# A nanobody against an ATP-binding cassette domain-containing protein

The target is an ATP-binding cassette domain-containing protein from Bacilli.

Target sequence: MSIYLNNLQKKNKNIVLFNSLNFNIPNGLYRLVGKNGVGKSTLLKLISGLDTSYTGKIVISGKRCLYLDSYPIGISPFSIKENLEILFTTFSIVPNIIQWEKLESFFSGTLNTPYGKASLGTKMKLGLSLLFFDIWDVILIDETFSPIDTDSLQLIAEDLCIKSKKNDLSIIYVAHSLNNETLLTKSNILELQEGILSWKNTNLL

Starting nanobody, numbered sequentially along the chain: QVQLVESGGGLVQAGGSLRLSCAASGFTFPPYYMYWYRQAPGKEREWVAAINVGSSRIEYADSVKGRFTISRDNAKNTVYLQMNSLKPEDTAVYYCYVPDARLYWGQGTQVTVSA

The two are predicted to dock like this:
């Protein structure tokens, strides 16, 4: 499983973000780094298929892509659990008992709280809960971790690391500030600078 | 290719009405839920209304309850928002949203309510 970028060209208004970008991203766990405004979110949207205004080719091994951004989603008067059930029904997910126990722990007992009264961190966990299910070929996470508490981020980190060892999944995330040791040590680093992707080794691997 | 296209926004006087439409294309089956959100300048995007595929579960934000009506036409994969008794506080960009793996949002349609 891999993501191929072939002669990728992308412009936003008068700014060229990518000019003939060629890159191969194998299966694995990747932290995408770069300055704000360099095109990190644009690159993730292009890979996800949310943004089709480009030239060149983006080829992905597999068809099921999850893209999570920084906007909370949910129906305010519904409980967190009711909002989860809408998402699970949408994707034909039927959590078993063990999966519901993991979700209960992940939400720290707030499943019966109305979404509109929940903290931002709890609201953002709604989409992140989809990570716990083995239905994705590509996972793209765009600043979704920022409001998440330490214990919940550790659950996500452990799950992503386990999934990334499979030969059939690519995970790319953007996290401006990251203090989770598991993700910092287990993630390969991709750097985006002036329309160029490169592999990086840093003391923060 | 999934697309969400909003229309029907505009400038209206307080107390007036507008009808927003969102055409959803590229789905194999009618979406299970369709939502309206709005975002006023300098504010967070907020949920306005939701409707399920059978139109049997319909919910509104308290601020619009009794004034706004959500409906859908599954044959056209289109959701509507009838907005009556509009107030200046309803001024915002209104977004159509379908929960899905890629968090599909429309481009938005501007609603401006003058005093």
């Amino acid at each position: 499983m891999s993501i191929y970028l072939n002669n990728l060209q992308k412009k936003n208004k008068n700014i060229v973000l990518f000019n003939s970008l060629n890159f191969n991203i194998p299966n694995g766990l990747y932290r995408l780094v770069g300055k704000n405004g360099v095109g990190k979110s644009t690159l993730l949207k292009l890979i996800s298929g949310l943004d089709t205004s480009y030239t060149g080719k983006i080829v992905i091994s597999g068809k099921r892509c999850l893209y999570l951004d920084s906007y909370p989603i949910g129906i305010s008067p519904f409980s967190i659990k009711e909002n989860l059930e809408i998402l699970f029904t949408t994707f034909s997910i039927v959590p078993n008992i063990i999966q519901w126990e993991k979700l209960e722990s992940f939400f720290s007992g707030t499943l019966n709280t109305p979404y509109g009264k929940a903290s931002l961190g709890t609201k953002m966990k709604l989409g992140l809960s989809l990570l716990f299910f083995d239905i994705w070929d590509v996972i793209l996470i765009d600043e979704t971790f920022s409001p998440i508490d330490t214990d919940s981020l550790q659950l996500i980190a452990e799950d992503l690391c386990i999934k990334s060892k499979k030969n059939d999944l690519s995970i790319i995330y953007v996290a401006h500030s990251l203090n989770n040791e598991t993700l910092l040590t287990k993630s390969n680093i991709l750097e985006l600078q002036e329309g160029i992707l490169s592999w990086k080794n840093t003391n923060l691997l | 290719q999934v697309q969400l296209v909003e229309s029907g926004g505009g400038l209206v006087q307080a107390g007036g009405s507008l009808r927003l439409s969102c055409a959803a294309s590229g789905f194999t089956f009618p979406p299970y839920y369709m939502y309206w959100y709005r975002q006023a300048p300098g504010k967070e995007r907020e949920w306005v209304a939701a409707i399920n595929v059978g139109s049997s579960r319909i919910e509104y934000a308290d601020s619009v309850k009794g004034r706004f009506t959500i409906s859908r036409d599954n044959a056209k994969n289109t959701v509507y928002l009838q907005m009556n008794s509009l107030k200046p506080e309803d001024t915002a960009v209104y977004y159509c949203y379908v929960p899905d793996a890629r968090l599909y949002w429309g481009q938005g349609t501007q609603v401006t309510v003058s005093a």

All structures and binding outcomes here are computed predictions, not measurements.

## CDR1 and CDR2 around target I75

Round 1 tries Y33P in the binder's CDR1: a probable large impairment of binding. In the starting design, which is the running best, the tyrosine lies against target I75, F78 and I86. With proline, the binder has no reliable modelled placement. Proline removes the aromatic ring and constrains the backbone, and either change could be responsible. Y33 stays.

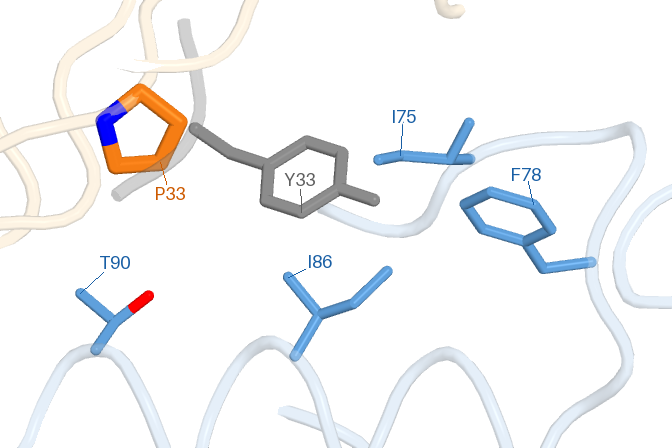
Binder Y33P, with the old side chain in gray, the new one in orange, and target I75, F78, I86 and T90 in blue. The close-ups each come from a single predicted structure, whose polar contacts are dashed; the text follows the consensus of the predictions, so the two can differ.

Round 2 makes the CDR2 edit A50I, and the prediction is weaker binding than the running best. The alanine's methyl group touches target I75, whereas the isoleucine variant cannot be placed with confidence. Binder Y33, Y35 and W47 also gather around that target residue, so there may be little room for a branched side chain. The edit is dropped.

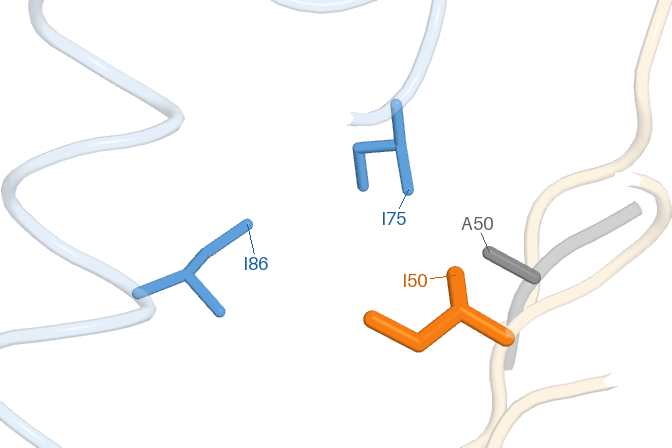
Binder A50I beside target I75 and I86.

## CDR3 around target L68

When L103N is applied to CDR3 in round 3, binding is expected to weaken. The leucine rests against target L68, and with asparagine no dependable complex emerges. The two side chains are similar in size, which suggests that the trouble is a polar amide facing a nonpolar surface. The running best keeps its leucine.

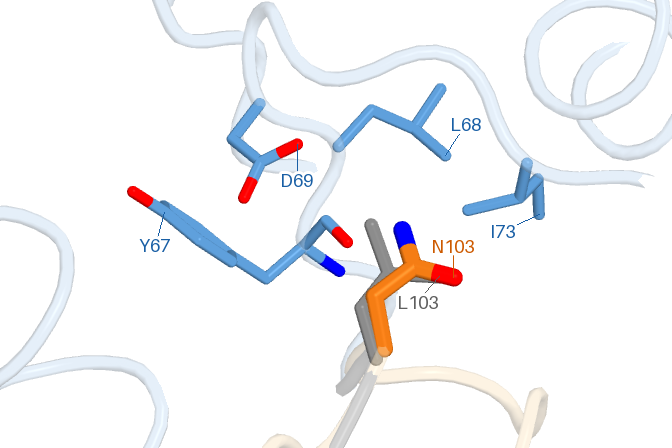
Binder L103N, overlaid on the earlier design's pose, with target Y67, L68, D69 and I73.

Swapped into the running best in round 4, the CDR3 edits R102N and L103F greatly boost predicted binding. Where binder L103 meets only target L68, the phenylalanine reaches into a hydrophobic pocket formed by target L66, L68, I73, L87, F91 and L130. Binder residue 102 still touches target L50, but its hydrogen bond moves from the backbone of target S48 to that of C65. Elsewhere, binder Y33 loses contact with target F78.

Burying a broad, flat ring among nonpolar side chains is a plausible source of the gain, but the edits arrive together and neither can take sole credit. Both are carried forward.

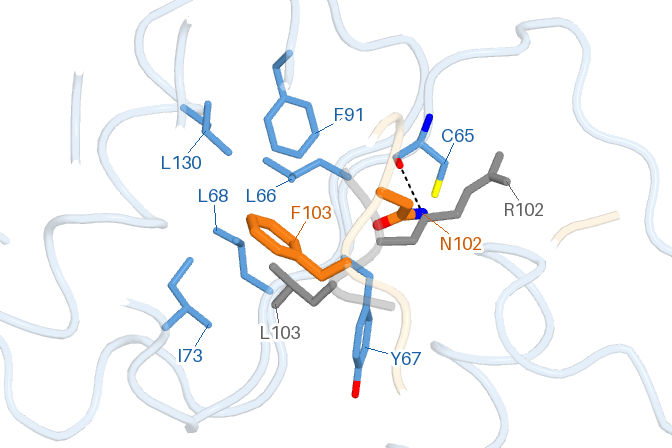
Binder R102N and L103F with target C65, L66, Y67, L68, I73, F91 and L130.

## The aromatic residues of CDR1 and CDR3

In round 5, predicted binding after Y33F deteriorates sharply. The binder's tyrosine touches target I75 and I86, and phenylalanine keeps both while adding F78, so the contacts do not explain the loss. The missing hydroxyl group appears to matter, although it makes no modelled hydrogen bond to the target. Y33 is retained.

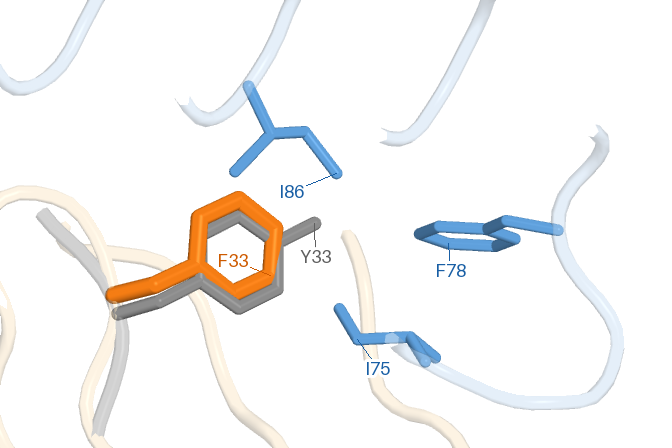
Binder Y33F beside target I75, F78 and I86.

Round 6 brings F103V in CDR3: a probable severe impairment. The phenylalanine spans the target pocket that includes L68, L87 and F91, while the valine variant finds no convincing position on the target. Valine is also hydrophobic, so the pocket seems to need size and shape as well as nonpolar character. F103 stays.

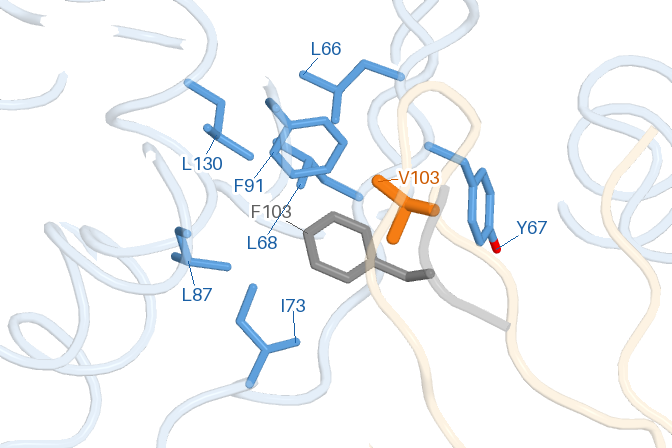
Binder F103V among target L66, Y67, L68, I73, L87, F91 and L130.

## Loop positions near target F78 and F91

Round 7 pairs R57V in CDR2 with A101F in CDR3, and the computed call is much weaker binding than the running best. Beforehand, binder R57 lies against target F78, and binder A101 only grazes target C65, F91 and W136. Afterwards the binder's placement is uncertain. Valine may be too short to replace arginine, or phenylalanine too bulky for its site; the pair cannot tell us which. Neither is kept.

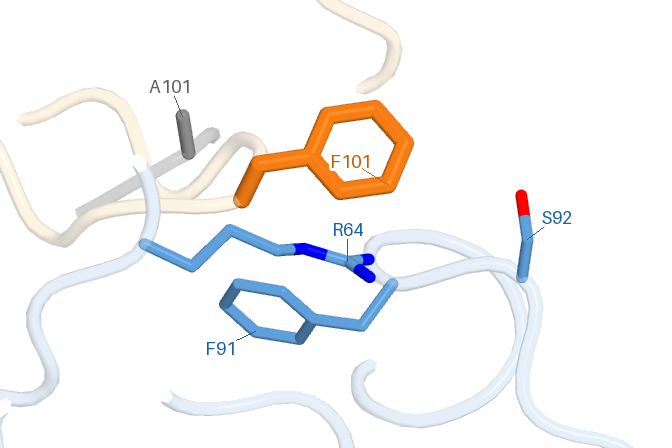
Binder A101F near target R64, F91 and S92.

When E59A is applied to CDR2 in round 8, binding is predicted to strengthen. The glutamate touches target I75, P77 and F78, while alanine touches only F78. A smaller contact can be the better one: holding a carboxylate against nonpolar residues costs it some of its water, and alanine probably avoids that penalty. E59A joins the running best.

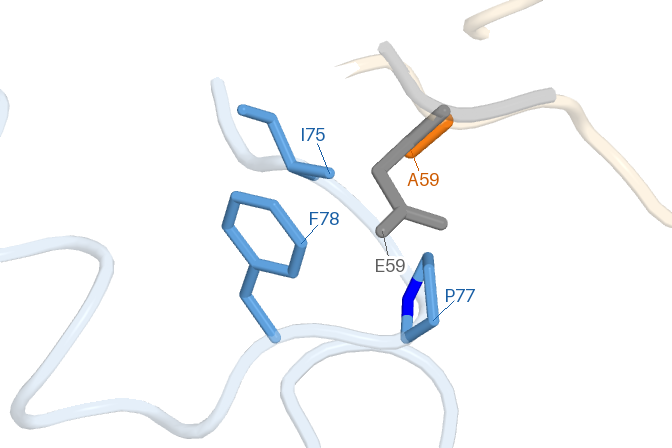
Binder E59A beside target I75, P77 and F78.

## The surface at target I86 and the pocket at L87

Swapped into the running best in round 9, Y33G greatly impairs predicted binding. In the current complex, this CDR1 tyrosine covers target I75, F78 and I86, and with glycine no trustworthy arrangement is found. Removing the side chain probably uncovers that surface and may also loosen the loop. The edit is discarded.

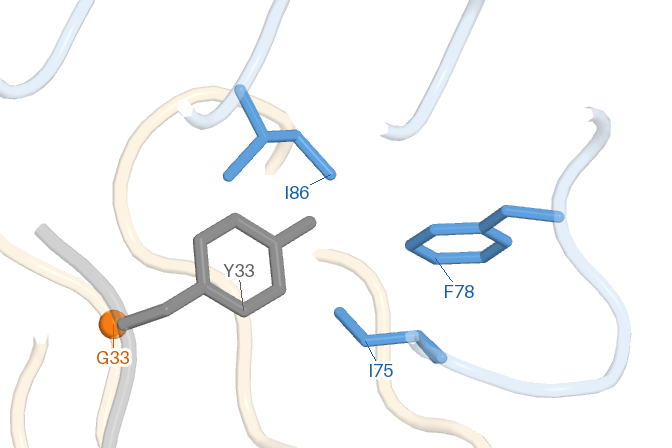
Binder Y33G beside target I75, F78 and I86.

In round 10, modelled binding after F103H falls steeply. The CDR3 phenylalanine sits among target L66, L68, I73, L87, F91 and L130, but the histidine variant has no well-defined bound position. A ring alone is apparently not enough, since histidine is smaller and its nitrogens need polar partners that these side chains cannot offer. F103 remains.

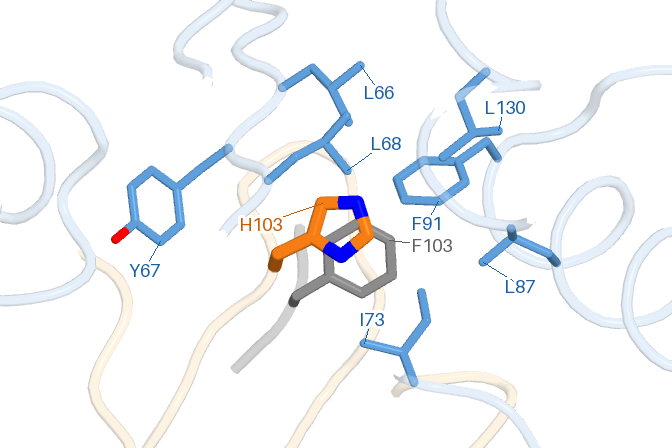
Binder F103H among target L66, Y67, L68, I73, L87, F91 and L130.

Round 11 combines Y33L in CDR1 with R57W in CDR2: a probable large impairment. In the running best, binder Y33 meets target I75, F78 and I86, while binder R57 touches target F78 and forms a salt bridge with E82. The variant cannot be positioned reliably. Leucine lacks the ring and hydroxyl, and tryptophan lacks the positive charge, so either could contribute. Both are dropped.

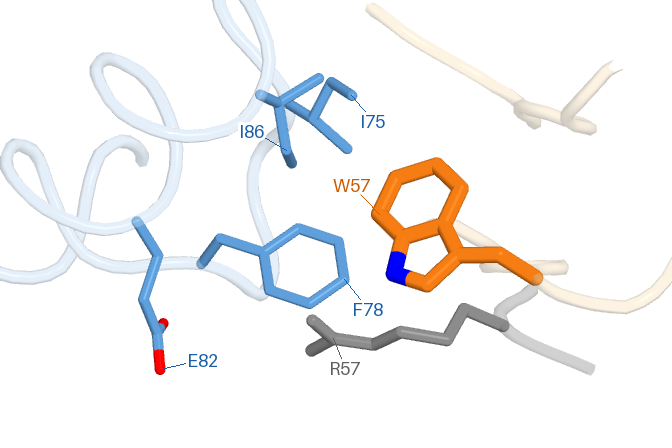
Binder R57W with target I75, F78, E82 and I86.

Round 12 returns to F103V, now in a binder carrying A59, and the prediction is again much weaker binding than the running best. This time the complex can be examined. Valine gives up the phenylalanine's pocket contacts and touches only target Y67, while binder framework residue Y37 gains a hydrogen bond to the backbone of target G74. This supports the idea that valine is too short for the pocket. The edit is set aside.

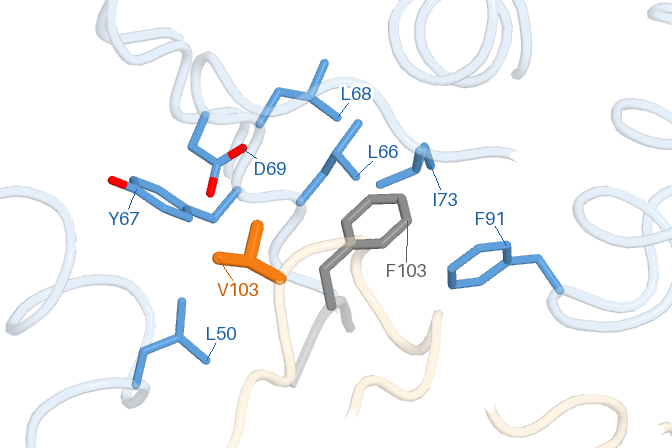
Binder F103V with target L50, L66, Y67, L68, D69, I73 and F91.

## CDR2 and the CDR3 stretch near target C65

When A59M in CDR2 and N102M in CDR3 are applied in round 13, binding is expected to weaken greatly. Binder M59 reaches target I75 as well as F78. Binder M102 keeps target L50 and adds S48, but loses the asparagine's hydrogen bond to the backbone of target C65.

Other contacts shift too. Binder Q1 now touches and hydrogen-bonds to target T52, and binder Y37 bonds to the backbone of target G74. Meanwhile binder Y32 loses target I86, and binder Y33 and A50 lose target I75. The longer side chains may push the binder off its hydrophobic footing, though their effects cannot be separated. Neither is kept.

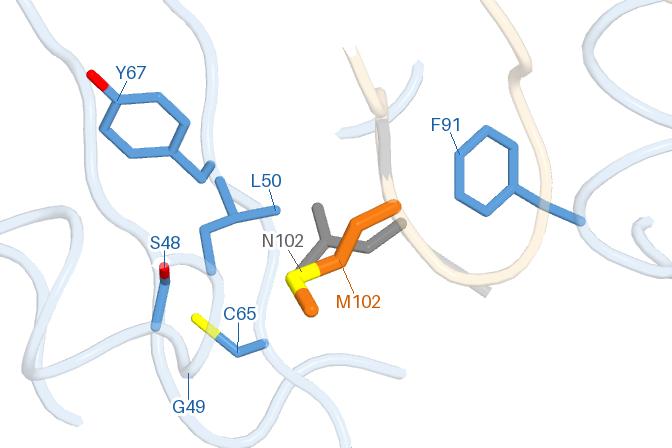
Binder N102M near target S48, G49, L50, C65, Y67 and F91.

Swapped into the running best in round 14, the CDR3 edit A101D boosts predicted binding. Both alanine and aspartate only brush target C65 and F91, so the contacts leave the gain unexplained. A position this peripheral may let the carboxylate stay in water, unlike one held against a nonpolar patch. A101D is carried forward.

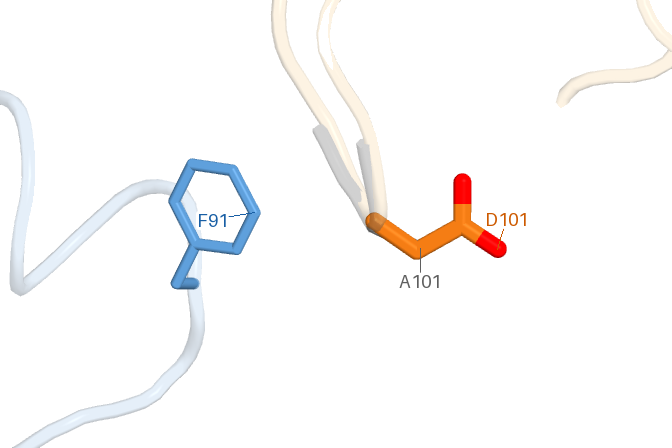
Binder A101D near target F91.

In round 15, predicted binding after the CDR3 edits D101Y and F103I deteriorates badly. The tyrosine reaches beyond the aspartate's light contacts to target K63 and R64, with a backbone hydrogen bond to R64. The isoleucine touches target L66 and F91, losing the phenylalanine's hold on L68, I73, L87 and L130.

Binder Y37 gains contact with target I73 and binder R45 forms a salt bridge with target D69, but binder N102 and Y104 both leave target L50. A poorly filled pocket would fit the valine results, although D101Y may share the blame. The running best is unchanged.

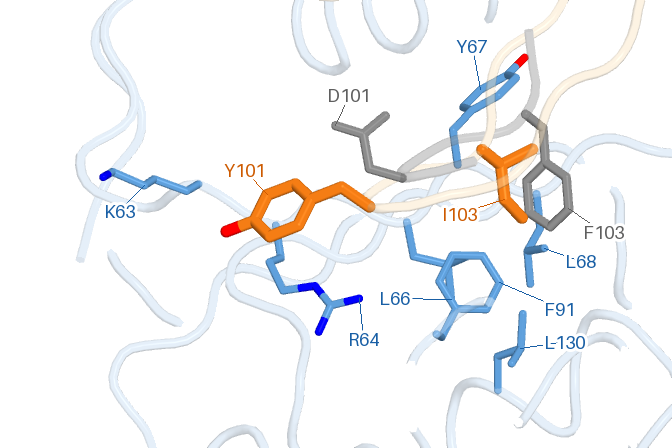
Binder D101Y and F103I with target K63, R64, L66, Y67, L68, F91 and L130.

## The target loop from I73 to F78

Round 16 tries Y33S in CDR1: a probable large impairment. The tyrosine touches target I75 and I86, whereas serine makes no consistent contact. Binder R57 also loses both target F78 and its salt bridge with E82. A hydroxyl without the ring seems insufficient, and the tyrosine may help hold CDR2 against the target. Y33 stays.

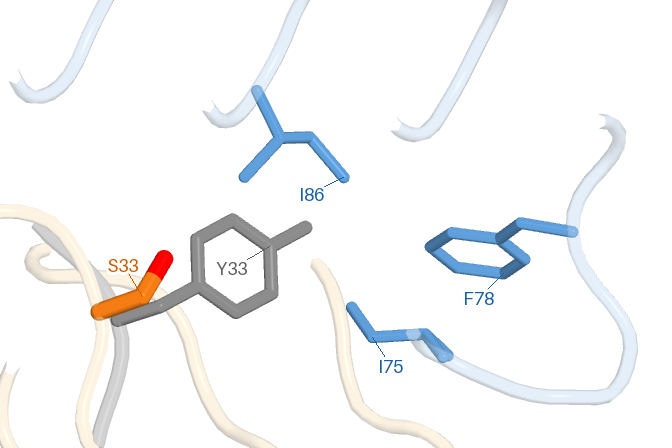
Binder Y33S beside target I75, F78 and I86.

Round 17 pairs Y33W in CDR1 with Y97I in CDR3, and the computed call is far weaker binding than the running best. Tryptophan keeps target I75 and I86 and adds F78, while isoleucine touches target I73 as the tyrosine does. Binder Y35 and Y37 gain contact with target I73, Y37 also hydrogen-bonds to the backbone of target G74, and binder P99 loses target T90. These contacts offer no clear reason for so large a drop, and neither edit is tested alone. Both are discarded.

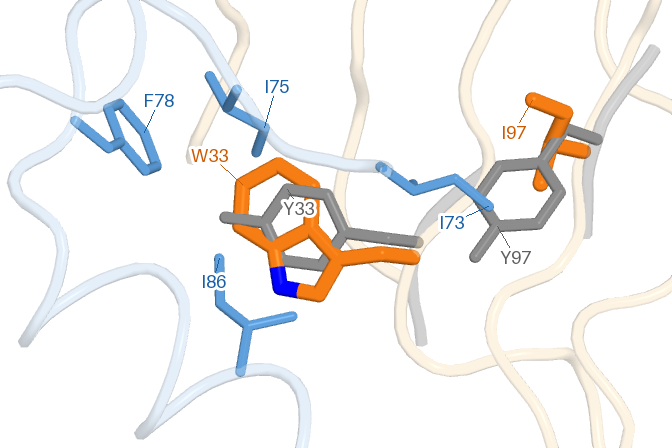
Binder Y33W and Y97I with target I73, I75, F78 and I86.

## The whole interface

The overall best design is the one from round 14. It carries E59A, A101D, R102N and L103F, has a confidently modelled interface, and is predicted to bind far better than the starting nanobody.

Final sequence: QVQLVESGGGLVQAGGSLRLSCAASGFTFPPYYMYWYRQAPGKEREWVAAINVGSSRIAYADSVKGRFTISRDNAKNTVYLQMNSLKPEDTAVYYCYVPDDNFYWGQGTQVTVSA

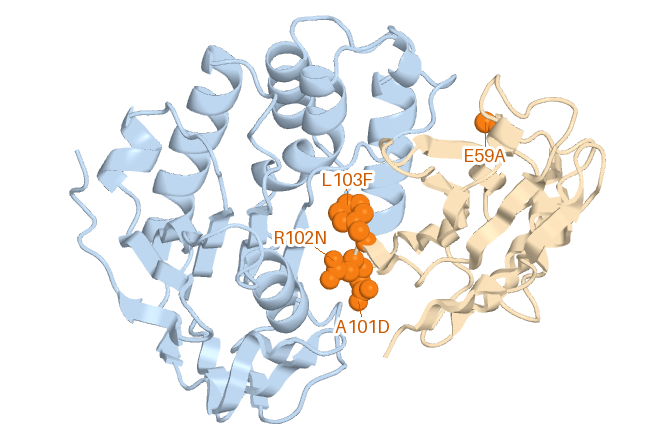
The final complex, with the target in pale blue, the binder in pale orange and the side chains that differ from the start as orange spheres.

The predictions favor a binder that covers two largely hydrophobic regions of this target. The pocket of target L68, I73, L87, F91 and L130 is best served by phenylalanine at binder position 103, and the smaller or more polar residues tried there fare worse. Beside it, binder N102, introduced together with F103, joins Y104 against target L50.

On the surface around target I75, F78 and I86, the predictions favor tyrosine at binder position 33, where even phenylalanine falls well short. They prefer alanine to isoleucine at binder position 50, and alanine to glutamate at 59. Binder R57 supplies a salt bridge to target E82, though its value is never isolated, and binder Y32, Y35, W47 and Y97 add aromatic contacts. At the rim, aspartate is favored over alanine at binder position 101.

The edits to avoid are those that replace binder Y33, shrink or polarize F103, or put bulk or charge at the small CDR2 positions facing target I75 and F78. In these predictions, extra contacts elsewhere do not make up for disturbing either hydrophobic region.